The target is a homolog of the high frequency lysogenization protein HflD, from Pasteurellaceae. Its site combines a largely helical surface with a neighboring strand and loops.

Target sequence: MATNYHDITIAFAGVCQAVSLVQQFAHKGSADREIFANSIKSLLVTQPDSTLAVFDGQLANLKLGLETVQAQMGSPNGKLDTEIGRYWINVLALSQKLNKNPEAKAKLAERLQQIERQLPLYENDIMADQMIANLAAIYSDVISPLGSKIHVLGLQDYLVRPDIQQKIRASLLAGIRAGILWQQVGGTRWQFLFSRRKILNQAQQFYKSI

Starting minibinder: MSKKDRKEFDKLVKEMAKLEKEGKNEDEVNKIFAMLVFLPSGISLEAYKKYIKDLIEDNGFSVKF

The two are predicted to dock like this:
């Protein structure tokens, strides 16, 4: 069976978008609301008909992620953002630990169903502050205990703020969701070592189509 | 990559493959993987190892999640 770089690159773009949001919250205290919303909404898509359906069927919802894939795989000036690299490497590792833990996967699914049931209380706005806080709690309760914690660097004035920490945790949860998707579509570590150009080319093609 | 970096890359690839096959050392596999991702981008193995060591020991502007 030929490797499905189409779907692998979509899923990896989801991971890259999530960790880029983490970096922006940590260093700038904010991120683009629409981009953040696109990553958070993917958490509610539990039975997608296709890989892209996780992101509402639109590559434009992965614009930041696709930019980040290109930067990580291609490094336009021979420079690699090692902070971003460390984040997606560890998000993928943590998502692999989750995938091997049926109890944790079941707990995650149950907690996300509870989030969906609460949506009407917040005008069906997953981006409401309490919804983001609830998603952050899922990361802390279910995901963070599975392995080593991810060290996030940034500006102290932002990183100490509970609201920023909640946005970072919610973004990491979206990254974990994309990391599970990545595994489902045949992603492996070896592809980043020996098939980097194929992933880069796929991301460039997607980005041009937006 | 330099010839020295390519030799170290090949050595680390063999080590990662062995550890992955054994199935016991997921954290070590992930550390080797990180080194292998950065090496082709011109980040020396010594610089990366120092960066990770300093990060683990640094209590400055980081939070664990």
């Amino acid at each position: 069976m030929a490797t499905n770089y189409h779907d692998i690159t979509i899923a990896f773009a989801g991971v890259c978008q999530a960790v880029s949001l983490v970096q922006q919250f940590a260093h700038k205290g904010s991120a683009d609301r629409e981009i953040f919303a696109n990553s958070i909404k993917s958490l509610l898509v539990t039975q997608p008909d296709s890989t892209l359906a996780v992101f509402d069927g639109q590559l434009a919802n992965l614009k930041l992620g696709l930019e980040t894939v290109q930067a990580q795989m291609g490094s336009p000036n021979g420079k690699l953002d090692t902070e971003i690299g460390r984040y997606w490497i560890n998000v993928l590792a943590l998502s692999q630990k989750l995938n091997k833990n049926p109890e944790a996967k079941a707990k995650l699914a149950e907690r996300l169903q509870q989030i969906e049931r609460q949506l009407p209380l917040y005008e069906n706005d997953i981006m409401a502050d309490q919804m983001i806080a609830n998603l952050a709690a899922i990361y802390s309760d279910v995901i963070s205990p599975l392995g080593s914690k991810i060290h996030v660097l940034g500006l102290q004035d932002y990183l100490v703020r509970p609201d920023i920490q909640q946005k970072i945790r919610a973004s990491l949860l979206a990254g974990i969701r994309a990391g599970i998707l990545w595994q489902q579509v045949g992603g492996t570590r070896w592809q980043f070592l020996f098939s980097r150009r194929k992933i880069l080319n796929q991301a460039q093609q997607f980005y041009k189509s937006i | 990559m330099s010839k020295k970096d390519r030799k170290e890359f090949d050595k680390l690839v063999k080590e990662m493959a062995k550890l992955e096959k054994e199935g016991k050392n997921e954290d070590e596999v992930n550390k080797i993987f990180a080194m292998l991702v950065f090496l082709p981008s011109g980040i020396s193995l010594e610089a990366y190892k120092k960066y990770i060591k300093d990060l683990i020991e640094d209590n400055g502007f980081s939070v664990k999640f």

Residues numbered up to 65 here are the binder's, and all higher numbers are the target's. Every structure and outcome is a computed prediction, untested by experiment. Each variant is compared with the parent sequence, the best design so far.

## Variant 1

On the binder's strand, S62 touches target L153, and K64 touches K149 and H151. Does the S62N/K64E variant show enhanced predicted affinity?

Result: Yes, enhanced. Both positions keep their contacts and add hydrogen bonds to H151. Glutamate may also suit the positive K149 better than lysine does. Both edits are carried forward.

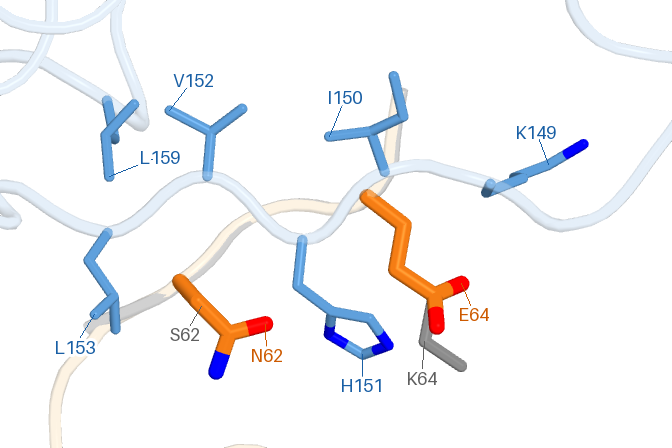
S62N and K64E beside target K149 to L153, with old side chains gray, new ones orange and target residues blue. Only one of the repeated predictions is pictured each time, with dashes for its possible hydrogen bonds; a bond that most other predictions lack is treated as absent in the text.

## Variant 2

M16 rests on target W190, while F65 sits among V152, L159, Q165, I168, R169 and L172. Is the binder predicted to bind better with M16F and F65I?

Result: No, about the same. I65 loses L159, Q165 and I168, while F16 adds R189 and L193, perhaps compensating. The parent sequence stays.

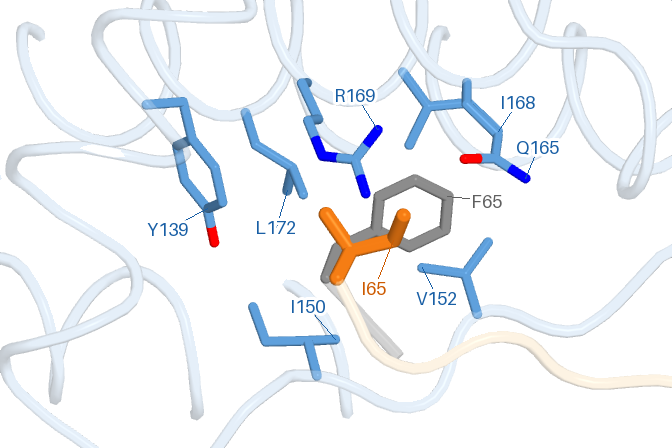
F65I with target Y139, V152, I168 and L172.

## Variant 3

P40 only grazes target R196, and L55 contacts R86, H151 and L153. Is modelled binding worse or better with P40L and L55V?

Result: Better. L40 lies against L193 and R196, V55 keeps the same partners, and Y51 gains a hydrogen bond to T82. Leucine plausibly suits the helix better than proline, though neither edit is tested alone. Both are kept.

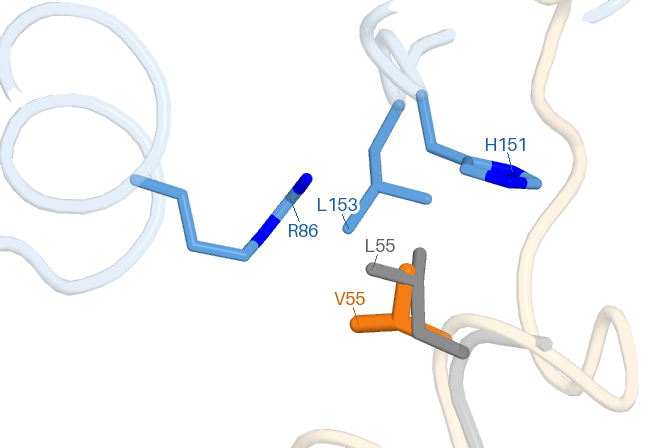
L55V with target R86, H151 and L153.

## Variant 4

E26 forms a salt bridge with target K100, V29 touches R189, F38 contacts L80 and T82, and E64 hydrogen-bonds to H151. Are E26Y, V29E, F38I and E64H expected to make the binder stickier?

Result: No, likely unchanged. E29 pairs with R189 and Y26 meets K97, possibly offsetting the lost K100 bridge, lost H151 hydrogen bonds and scant packing by I38. None is kept.

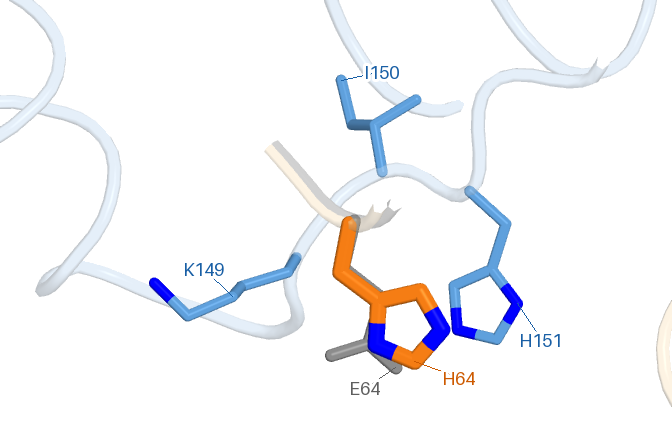
E64H with target K149, I150 and H151.

## Variant 5

D27 pairs with target K97, while S41 touches L80 and hydrogen-bonds to R196. Do D27F and S41T enhance computed affinity?

Result: No, it is diminished. F27 hardly reaches the target, and T41 keeps only L80. Losing the salt bridge with little in return may explain the drop. Both edits are discarded.

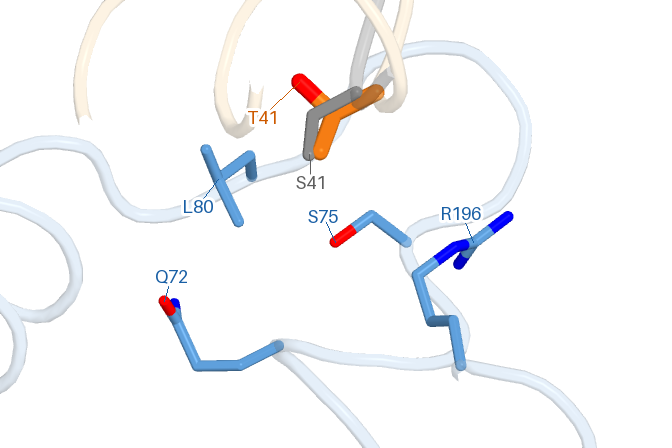
S41T with target Q72, S75, L80 and R196.

## Variant 6

S41 contacts target L80 and R196, while F61 touches Q156, L159 and V160 and bonds to G154 through its backbone. Is the binder predicted to bind better with S41N and F61Y?

Result: No, about the same. N41 trades the R196 hydrogen bond for a backbone bond with G78, and Y61 retains only G154 and Q156. Gains and losses seem to balance, and the parent sequence stands.

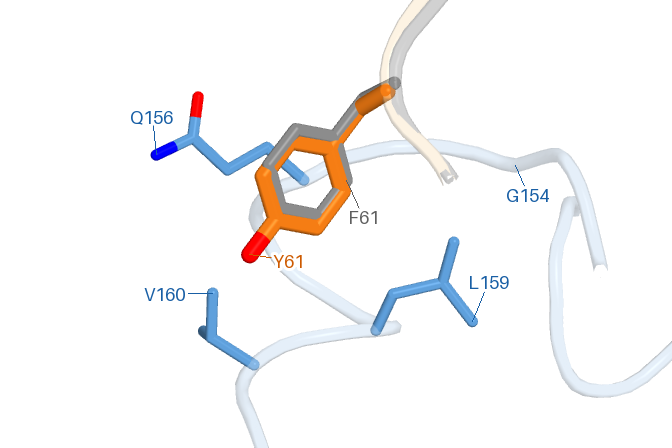
F61Y with target G154, Q156, L159 and V160.

## Variant 7

I56 has no lasting target contact, and F61 meets G154, Q156, L159 and V160. Is predicted binding worse or better with I56T and F61Y?

Result: Neither; unchanged. T56 merely brushes H151, and Y61 preserves the old contacts, suggesting that its hydroxyl adds little. Neither edit is kept.

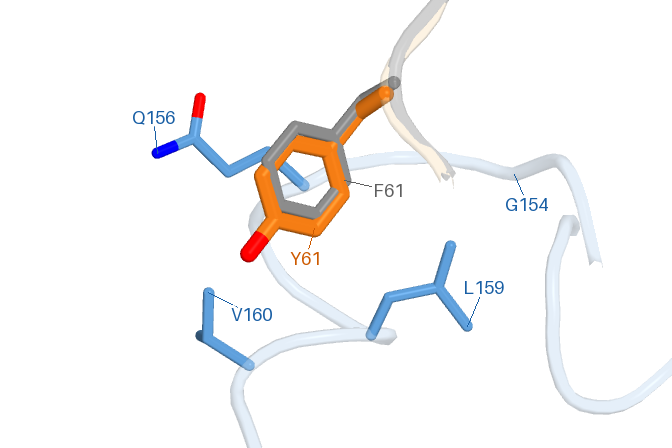
F61Y beside target G154, Q156, L159 and V160.

## Variant 8

E26 pairs with target K100, S41 meets L80 and R196, G60 has no stable partner, and F61 lies by Q156, L159 and V160. Are E26P, S41N, G60I and F61Y expected to make the binder stickier?

Result: Yes, likely stickier. I60 reaches L153, Y61 gains L155, and N41 bonds with both G78 and R196, although the K100, G154 and V160 contacts go. Since S41N with F61Y was neutral, the gain plausibly involves I60's nonpolar packing or P26 stiffening the backbone. All four edits carry forward.

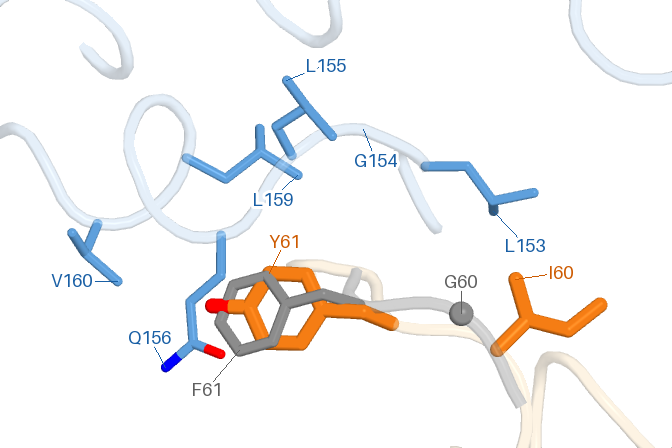
G60I and F61Y with target L153, L155, Q156 and L159.

## Variant 9

E46 makes no persistent target contact, and Y61 touches L155, Q156 and L159. Do E46K and Y61F enhance predicted affinity?

Result: No, it is comparable. K46 also finds no partner, and F61 loses only L155, so either ring seems to serve. The parent sequence stays.

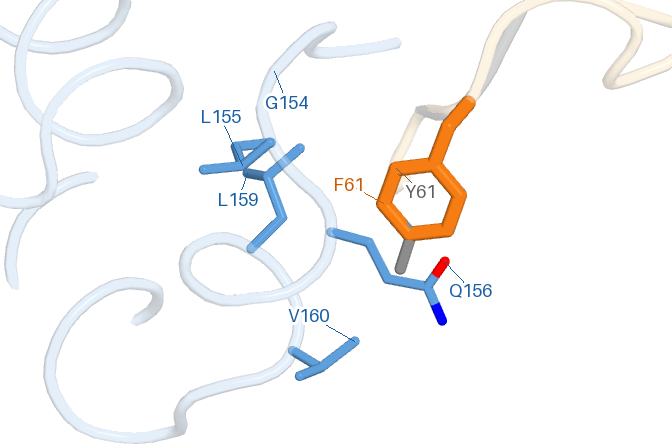
Y61F with target L155, Q156 and L159.

## Variant 10

N30 hydrogen-bonds to target N90, N41 to G78 and R196, and Y51 to T82 and R86, while F65 fills the pocket around I168. Is the binder modelled to bind better with N30H, N41E, Y51F and F65W?

Result: No, worse. H30 keeps the N90 bond and E41 pairs with R196, but the G78 bond and Y51's hydrogen bonds disappear. W65 loses L172 and the backbone bond to I150. The missing hydroxyl or bulkier terminal ring could be responsible. None is kept.

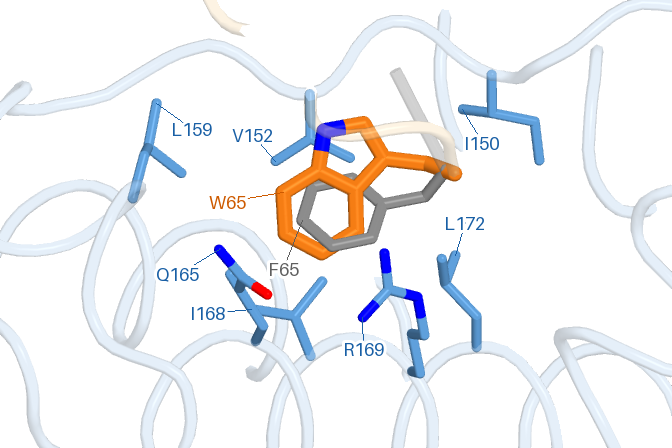
F65W with target I150, V152, I168 and L172.

## Variant 11

F9 rests on target F194, E20 bonds with R189 and W190, L36 touches L193, and Y51 bonds with T82 and R86. Is computed binding worse or better with F9R, E20L, L36F and Y51I?

Result: Far worse. F36 still touches L193, but R9 loses F194, and L20 and I51 retain only packing against W190 and T82, respectively. Removing aromatic and polar anchors together probably explains the large drop. The edits are discarded.

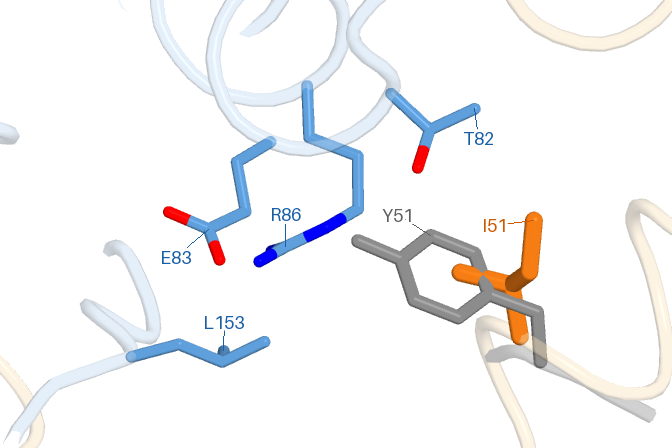
Y51I with target T82, E83, R86 and L153.

## Variant 12

F33 nestles among target W88, I89, R189, F192 and L193, and L36 also touches L193. Are F33I and L36I expected to make the binder stickier?

Result: No, likely less sticky. I36 retains L193, but I33 reaches only R189. Isoleucine appears too small to span this hydrophobic hollow. The parent sequence stands.

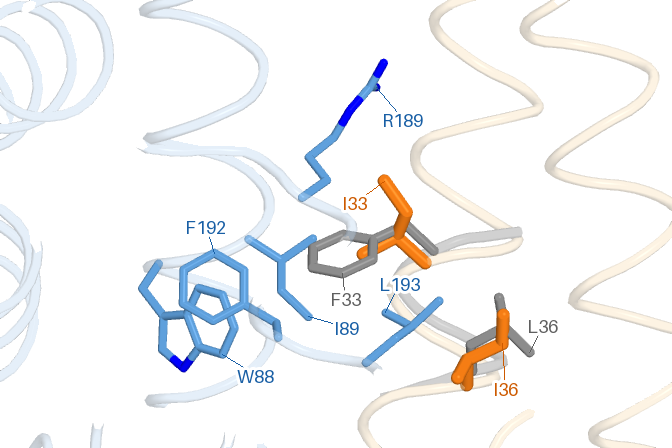
F33I and L36I with target W88, I89, R189, F192 and L193.

## Variant 13

N30 contacts target N90 and A93, and N41 contacts G78, L80 and R196. Does the N30W/N41Y variant show enhanced modelled affinity?

Result: No, comparable. W30 spreads across I89, L92, A93 and R189 and bonds with Q96, while Y41 lies against Q72, L80 and R196. Broader packing may just repay the asparagines' lost hydrogen bonds. Neither edit is kept.

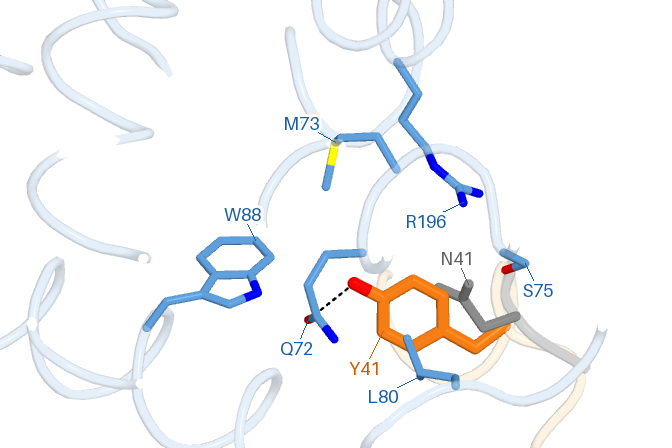
N41Y with target Q72, L80 and R196.

## Variant 14

A34 touches target I89, while F65 occupies its pocket and bonds to Y139 and I150 through its backbone. Is the binder predicted to bind better with A34F and F65D?

Result: No, worse. F34 adds R86, but D65 leaves the pocket and only skims K149. A short, charged side chain is probably ill suited to that largely nonpolar space. Both edits are dropped.

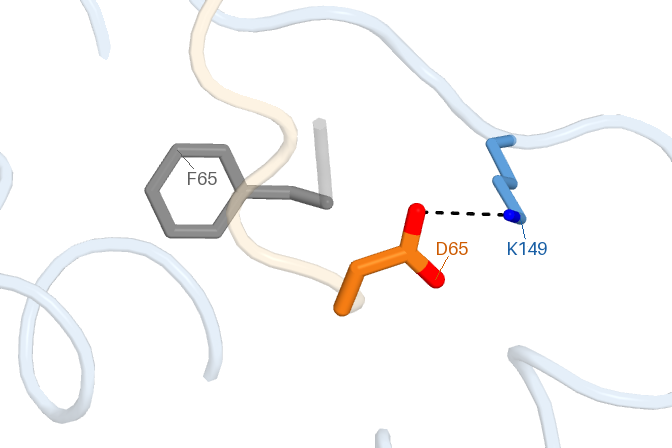
F65D with target K149, the old binder overlaid on the new pose.

## Variant 15

L36 touches target L193, while E64 lies against K149 and hydrogen-bonds to H151. Is predicted binding worse or better with L36H and E64K?

Result: Worse. Both positions keep their packing partners, but K64 loses the hydrogen bond, and F9 and Y51 shed contacts. Repulsion from K149, or a polar histidine against L193, may contribute. The parent sequence stays.

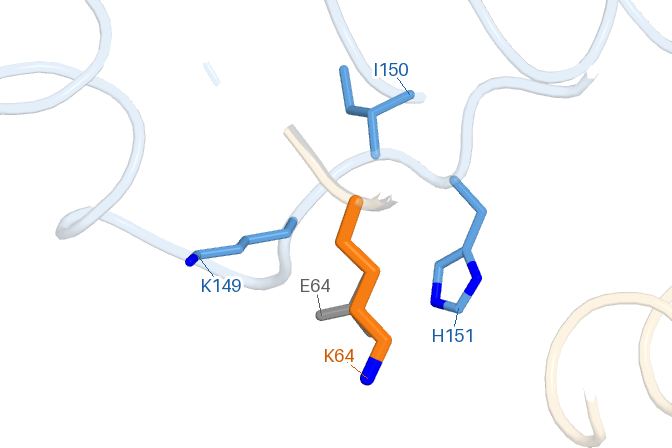
E64K with target K149, I150 and H151.

## What this target wants

The best design is variant 8, carrying E26P, P40L, S41N, L55V, G60I, F61Y, S62N and K64E. Its interface is confidently modelled, and its predicted binding is far better than the starting design's.

Final sequence: MSKKDRKEFDKLVKEMAKLEKEGKNPDEVNKIFAMLVFLLNGISLEAYKKYIKDVIEDNIYNVEF

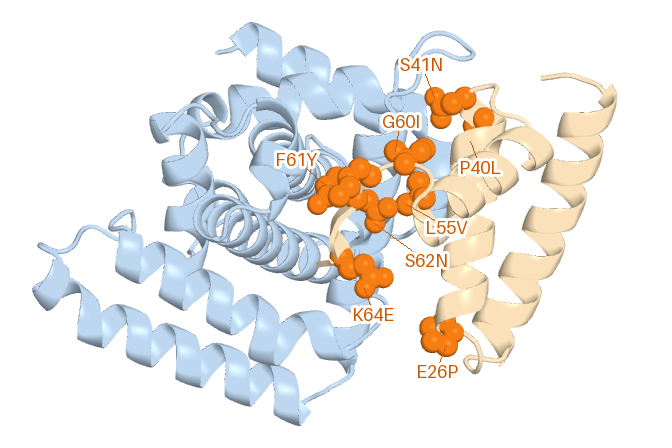
The final complex, with the target pale blue, the binder pale orange and side chains changed from the start as orange spheres.

Because edits came in groups, preferences at single positions remain inferences. On the helical surface, the predictions favor a large aromatic at binder position 33, supported by nonpolar F9, L36 and L40 against target L193 and F194. Around these, they favor acidic E20 and D27 facing target R189 and K97, and a hydrogen-bonding Y51 beside T82 and R86.

Along the target's strand, they favor backbone pairing through binder V63 and F65, a nonpolar residue at 60, hydrogen-bond partners for target H151 at 62 and 64, and a hydrophobic side chain at 65, with phenylalanine fitting most fully. Position 61 accepts phenylalanine or tyrosine, and 26, 30 and 41 tolerate varied chemistry. The predictions argue against shrinking F33, removing the polar anchors at 20, 27 and 51, restoring a positive charge at 64, or placing an acidic side chain at 65.